A minibinder against a RelE/StbE family toxin

A histidine, with a phenylalanine one helical turn away, sits in the middle of a mostly helical site on the target, a bacterial type II toxin-antitoxin mRNA interferase of the RelE/StbE family. All structures and binding outcomes described here were computed, and experiments might tell a different story.

Target sequence: MKIAWSSKARIDLHDIFDYILQENPAAAAKVLEGIEQATLKLADHPGLAKPGRVENTRELVIHGLPYILPYCTKGDTVTIIRVMHTSRKWPD

Starting binder, 93 residues: QEEEEEEEKEITAIKYFRQRKKISKTIARYERKLEEEEEEEEEEEEEEEEIERTRSTIKLLKIAMKILDRFYADFESYFSKEALAAAKAAAAQ

Predicted starting complex, target first:
Amino acid sequence: MKIAWSSKARIDLHDIFDYILQENPAAAAKVLEGIEQATLKLADHPGLAKPGRVENTRELVIHGLPYILPYCTKGDTVTIIRVMHTSRKWPD
Amino acid sequence: QEEEEEEEKEITAIKYFRQRKKISKTIARYERKLEEEEEEEEEEEEEEEEIERTRSTIKLLKIAMKILDRFYADFESYFSKEALAAAKAAAAQ
Repeated sequence: MKIAWSSKARIDLHDIFDYILQENPAAAAKVLEGIEQATLKLADHPGLAKPGRVENTRELVIHGLPYILPYCTKGDTVTIIRVMHTSRKWPD
Repeated sequence: QEEEEEEEKEITAIKYFRQRKKISKTIARYERKLEEEEEEEEEEEEEEEEIERTRSTIKLLKIAMKILDRFYADFESYFSKEALAAAKAAAAQ
């Protein structure tokens, strides 16, 4: 399956990376790598995660990181809707 | 909705160029740190560990840059050369 990213998810990713980069560049790089690896798993197994808080979405908890990926699946495409910290309210 | 999504695409392009610039500066800073550590080479176990941490960080940041570029490549296809140039200029400010 194919991975697509919403504009808001791209903004989320940039903001998260920028925030961590200021304090710990190695950690920032590892977070980005972990998020990419999680999306590769979704491409292979789009039903991997539990149903999400929003109708017709699923939420993948990224192992070892305090982030979740709300996503949806249409046809052959998995769309990442947001990248958010596990404590953050969604869909807010 | 479509208008909001287009605005968000412009924002992500600006953030991408700014972030790429920040990563490059950080790599350069760590490369200078590595050069200084190697020039001050003393046979101390703790300094060898710091050198390896610095090397590892540089490697991770270069990988992160490649990931960021791949992530942006599909998104970049939506923009004209003029729009990309404008986003790059805005990011420089």

In the starting model, binder helix 1 ran along target I11, H14, F17 and D18 to P25. Binder helix 2 returned across target A26 through E36 and reached W5 and R10. Each design was built on the current lead, initially this starting binder, and compared with it. Substitutions always refer to the binder.

1. E8I+I67T left predicted affinity about the same. In helix 1, the new isoleucine touched target S7 in place of K8 and I11. In helix 2, the threonine stayed against target L32 and E36, losing E33 but adding a hydrogen bond to E36. Gains and losses may have balanced, and neither substitution was kept.

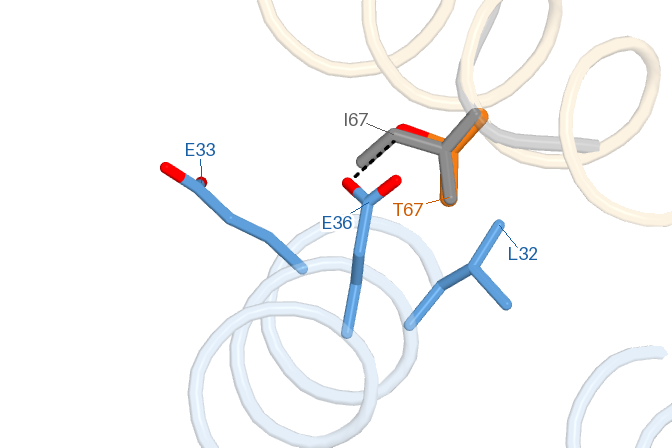
Binder I67T beside target L32, E33 and E36, with the old side chain gray, the new one orange and target residues blue. Only one of the repeated predictions is pictured each time, with dashes for its possible hydrogen bonds; the text goes by what most predictions agree on, which may be fewer bonds.

2. L60V gave a poorer predicted binder. The helix 2 leucine had rested on target A26 and K30. The variant could not be placed reliably, but valine is shorter and less suited to a helix, and either could have mattered.

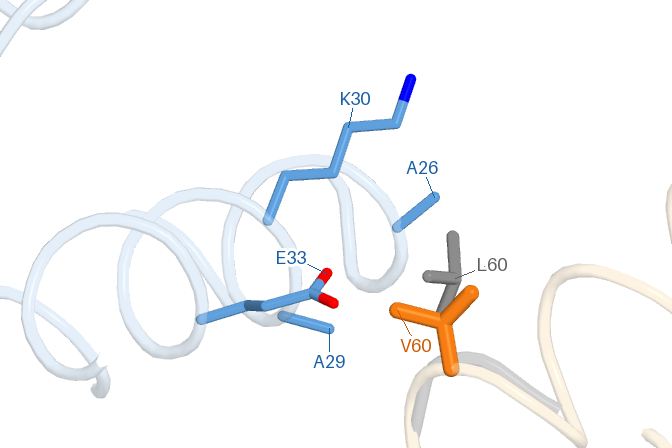
Binder L60V with target A26, A29, K30 and E33.

3. R70Q was predicted to bind far worse. Glutamine lacks the charge that had let this helix 2 arginine form a salt bridge with target E36. Losing that pairing was the likely cause, although no dependable model of the new complex emerged.

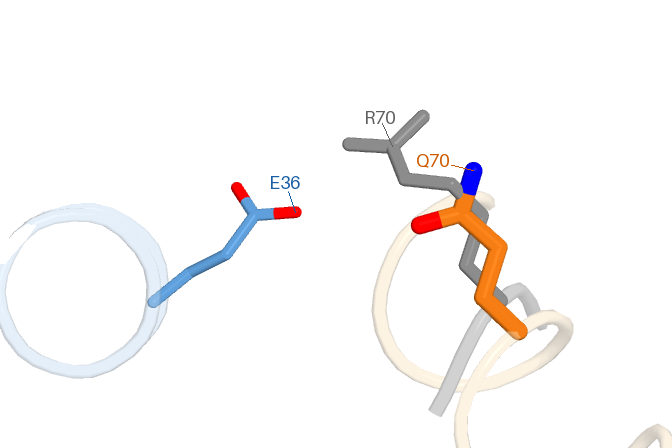
Binder R70Q opposite target E36.

4. T57V+I67N was strongly disfavored by the calculation. On helix 2, the threonine had touched target A26, and the isoleucine had covered target L32, E33 and E36. Asparagine would plausibly cover that patch poorly, but the new geometry was uncertain and the two effects could not be separated.

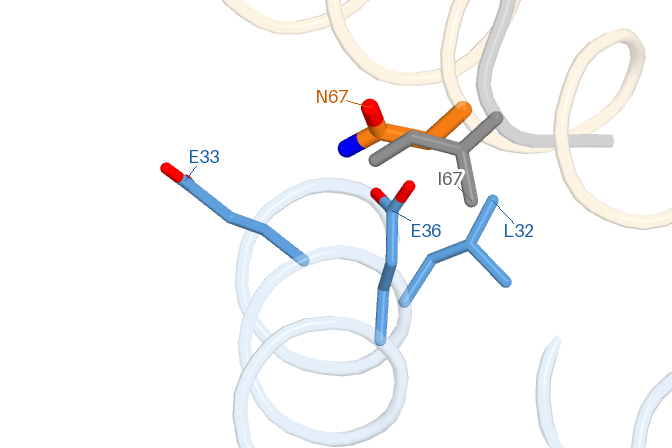
Binder I67N near target L32, E33 and E36.

5. With I67E, predicted affinity decreased sharply. No clear binding arrangement was found. A carboxylate here would probably be repelled by target E33 and E36, besides sacrificing the isoleucine's nonpolar contact with target L32.

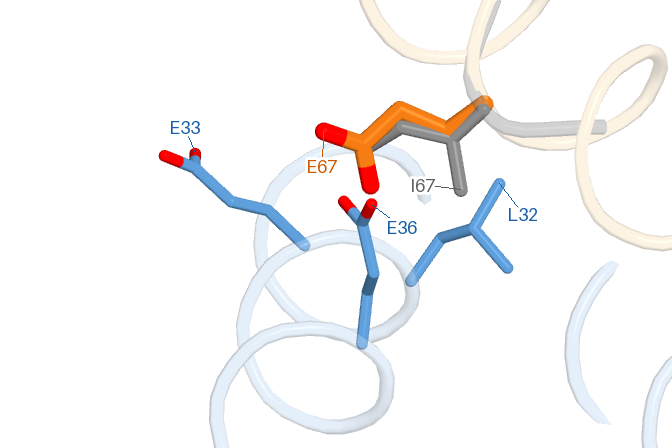
Binder I67E facing target L32, E33 and E36.

6. L68M made no appreciable difference to predicted binding and was not retained. The flexible methionine on helix 2 preserved the leucine's contact with target H14 and also reached L32. Nearby, binder Y72 replaced F75 against target R10. Either hydrophobic side chain seemed to fit.

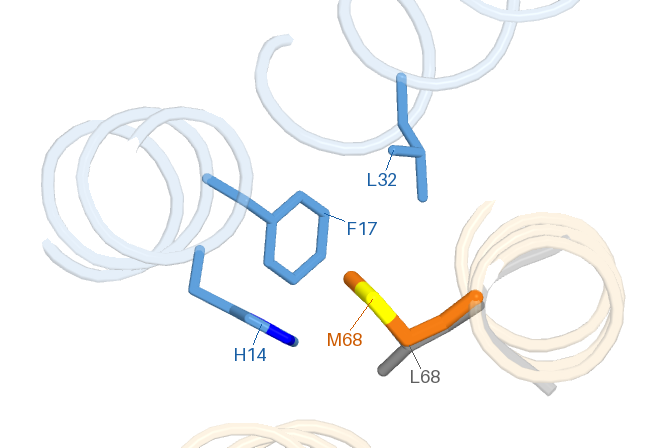
Binder L68M among target H14, F17 and L32.

7. A64G was predicted to destabilize the complex severely. The alanine methyl had nestled against target F17 and A29. The variant's placement was unresolved, but glycine would be expected to leave a gap and loosen helix 2.

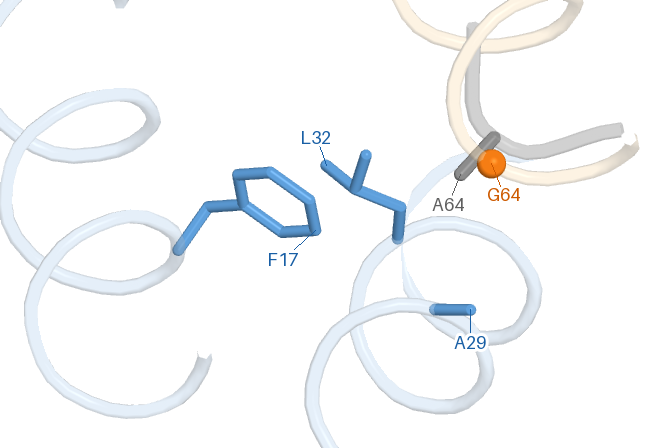
Binder A64G with target F17, A29 and L32.

8. K15Y+Q19F was neither favored nor disfavored, so the current lead stood. Both helix 1 rings preserved the earlier packing, tyrosine on target I11 and H14, phenylalanine on target H14 and F17. The lysine's salt bridge to target D15 disappeared, as did the glutamine's hydrogen bonds to target H14 and D18. Perhaps aromatic surface compensated, or those polar contacts had offered little net benefit.

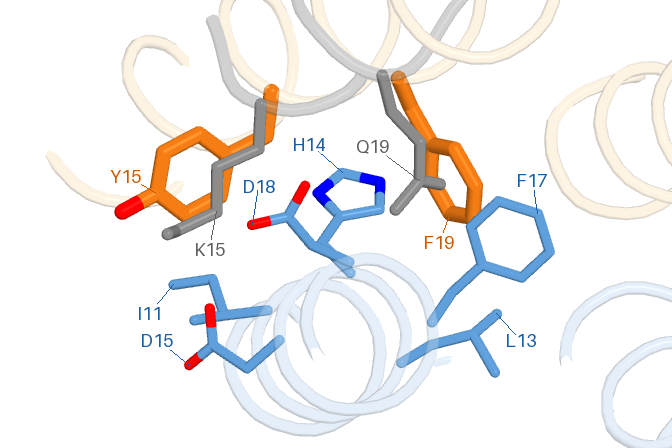
Binder K15Y+Q19F along target I11, L13, H14, D15, F17 and D18.

9. K15N+I23R produced a much poorer predicted binder. Helix 1 lost the lysine that paired with target D15, while a long, charged arginine replaced the isoleucine on target F17. Either could have hurt, and there was no trustworthy structure to inspect.

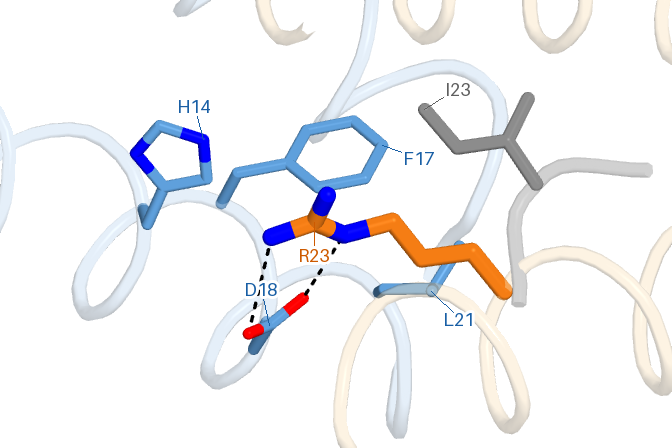
Binder I23R near target H14, F17, D18 and L21.

10. I23T decreased predicted affinity greatly. The new contacts could not be established, but the result suggested that the ring of target F17 needed a larger, more hydrophobic partner than threonine.

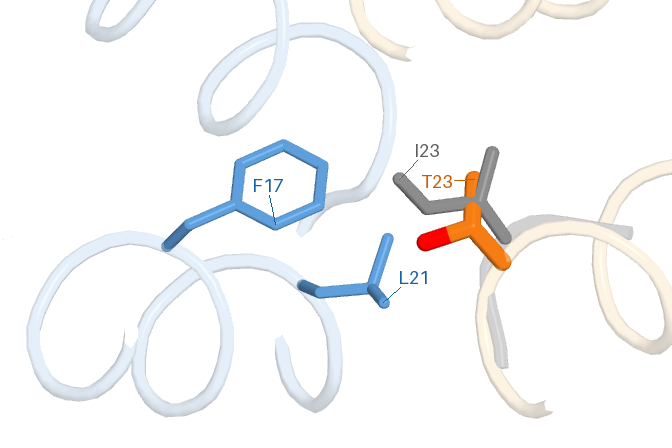
Binder I23T beside target F17 and L21.

11. Q19S was predicted to bind far better and became the current lead. The helix 1 serine still hydrogen-bonded to target H14 and D18, while giving up the glutamine's bond to the H14 backbone and its packing on H14 and F17. Binder Y72 gained a hydrogen bond to target H14 and took over from binder F75 on target R10, and binder A64 lost touch with target F17. A short polar side chain may have made those bonds with less crowding and less loss of flexibility.

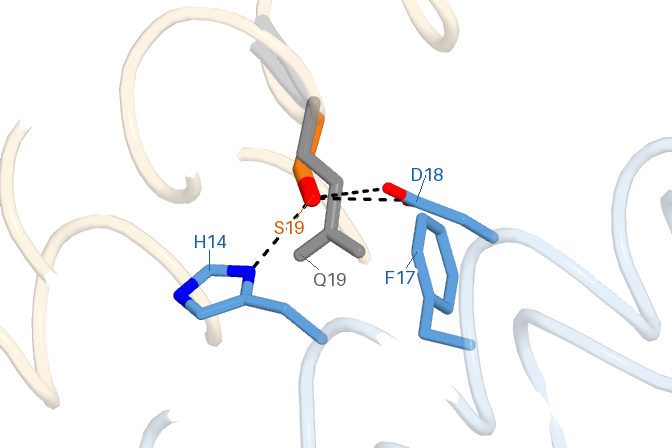
Binder Q19S with target H14, F17 and D18.

12. F71Q, made with serine 19 in place, was predicted to bind about as well and was not adopted. The helix 2 glutamine retained contact with target W5 and L13 and the backbone hydrogen bond to R10. It lost target L32 and E36 but made a further hydrogen bond to R10, which may have offset the missing ring. Binder Y72 meanwhile let go of target R10 and H14.

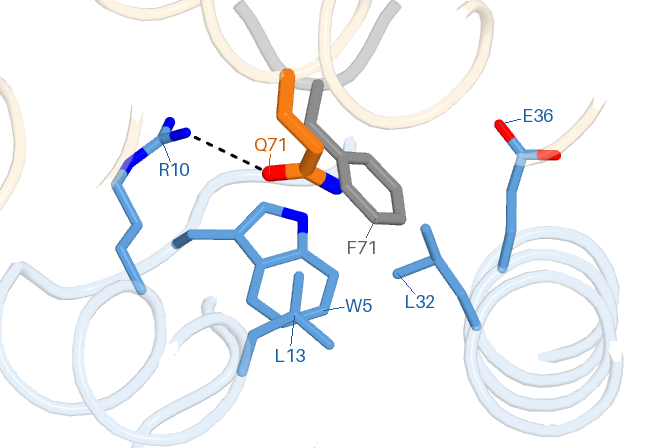
Binder F71Q among target W5, R10, L13, L32 and E36.

13. T26S was disfavored by the calculation. The helix 1 threonine had leaned on target P25, which serine only grazed, and binder T57 lost its contact with neighboring target A26. The threonine's methyl group apparently helped seat this end of the interface.

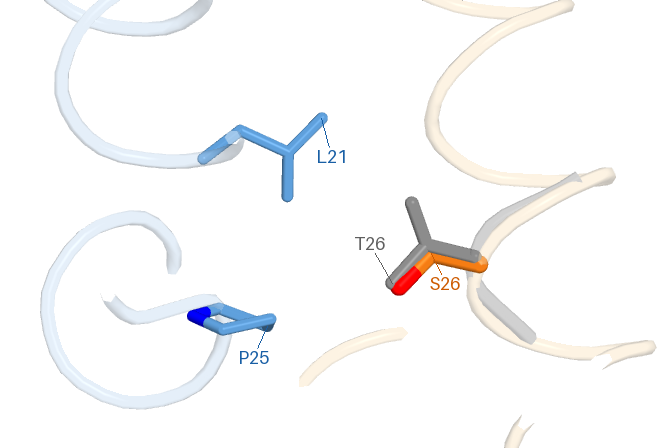
Binder T26S next to target L21 and P25.

14. I23T, now on the serine 19 background, was again a far poorer predicted binder. Threonine scarcely reached target F17 and L21, whereas isoleucine had sat against the F17 ring. Binder T12 also lost target S7 and I11. Binder A64 and L68 picked up contact with F17, but seemingly could not replace the isoleucine.

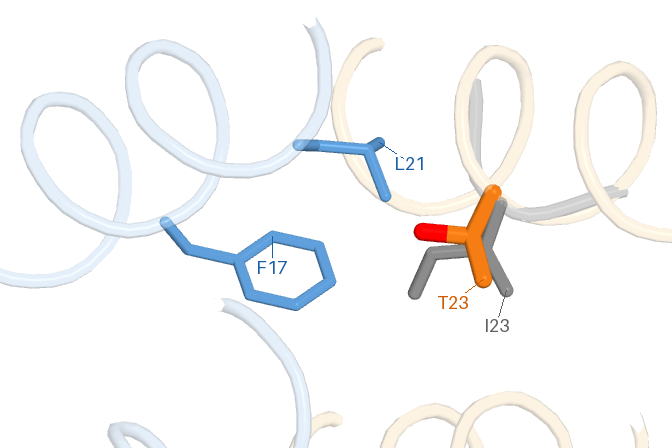
Binder I23T with target F17 and L21.

15. With K22Y, predicted affinity was essentially unchanged, and the lysine stayed. Its salt bridge from helix 1 to target D18 gave way to tyrosine packing on the same residue, apparently an even trade.

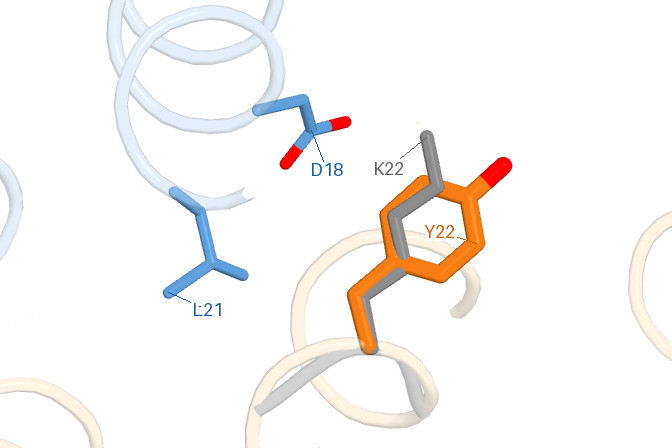
Binder K22Y near target D18 and L21.

16. T26W+Y30F was predicted to bind worse. On helix 1, tryptophan kept the contact with target P25, lay against L21 and hydrogen-bonded to the L21 backbone. Phenylalanine touched P25 as tyrosine had. These contacts did not explain the loss, and neither substitution was tested alone.

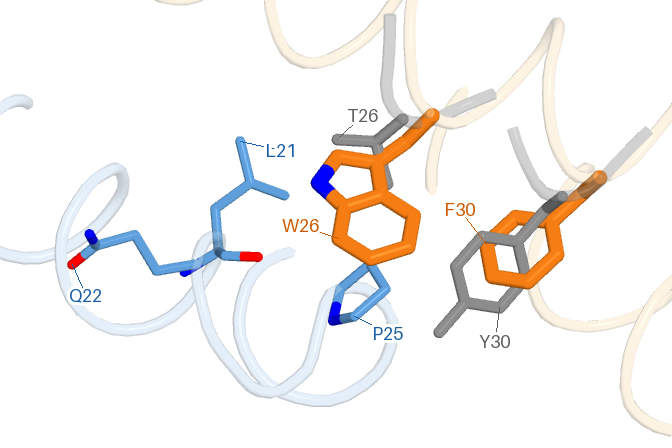
Binder T26W+Y30F around target L21, Q22 and P25.

17. T12V+L84A was predicted to stabilize the complex, and both substitutions were kept. The helix 1 valine met target S7, R10 and I11 as threonine had, while position 84 in helix 3 had no persistent target contact before or after. Binder L68 shifted from target H14 to F17, and binder Y16 and T26 gained target H14 and L21, respectively, though some packing on target R10 and I11 was lost elsewhere. A methyl in place of a hydroxyl may have suited nonpolar I11, but an indirect effect of L84A could not be excluded.

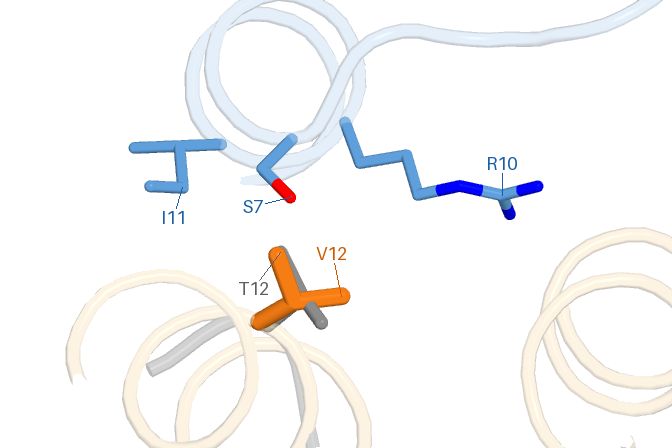
Binder T12V against target S7, R10 and I11.

The best design overall carried T12V+Q19S+L84A. It was a far better predicted binder than the start, and its interface was modelled with confidence.

Final sequence: QEEEEEEEKEIVAIKYFRSRKKISKTIARYERKLEEEEEEEEEEEEEEEEIERTRSTIKLLKIAMKILDRFYADFESYFSKEAAAAAKAAAAQ

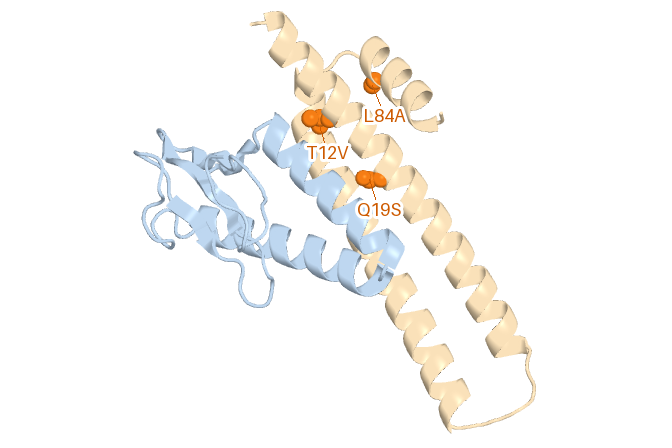
The final complex, with the target pale blue, the binder pale orange and the side chains of T12V+Q19S+L84A as orange spheres.

Against this target, the predictions favored two helices supplying close nonpolar packing and well-placed polar groups. On binder helix 1, that meant a small hydrogen-bonding serine at 19 for target H14 and D18, a hydrophobic isoleucine at 23 for target F17, and threonine at 26 for target P25. Valine at 12 was favored in combination with alanine at 84. On helix 2, it meant leucine at 60 for target A26 and K30, alanine at 64 for target A29, an uncharged, branched side chain at 67 for target L32, and a positive arginine at 70 for target E36.

The calculations allowed some latitude at binder positions 22, 68 and 71, and at 8 and 15 within paired substitutions. They argued against trimming nonpolar groups at 23, 26, 60 or 64, neutralizing 70, or placing an acid at 67 beside the target's glutamates.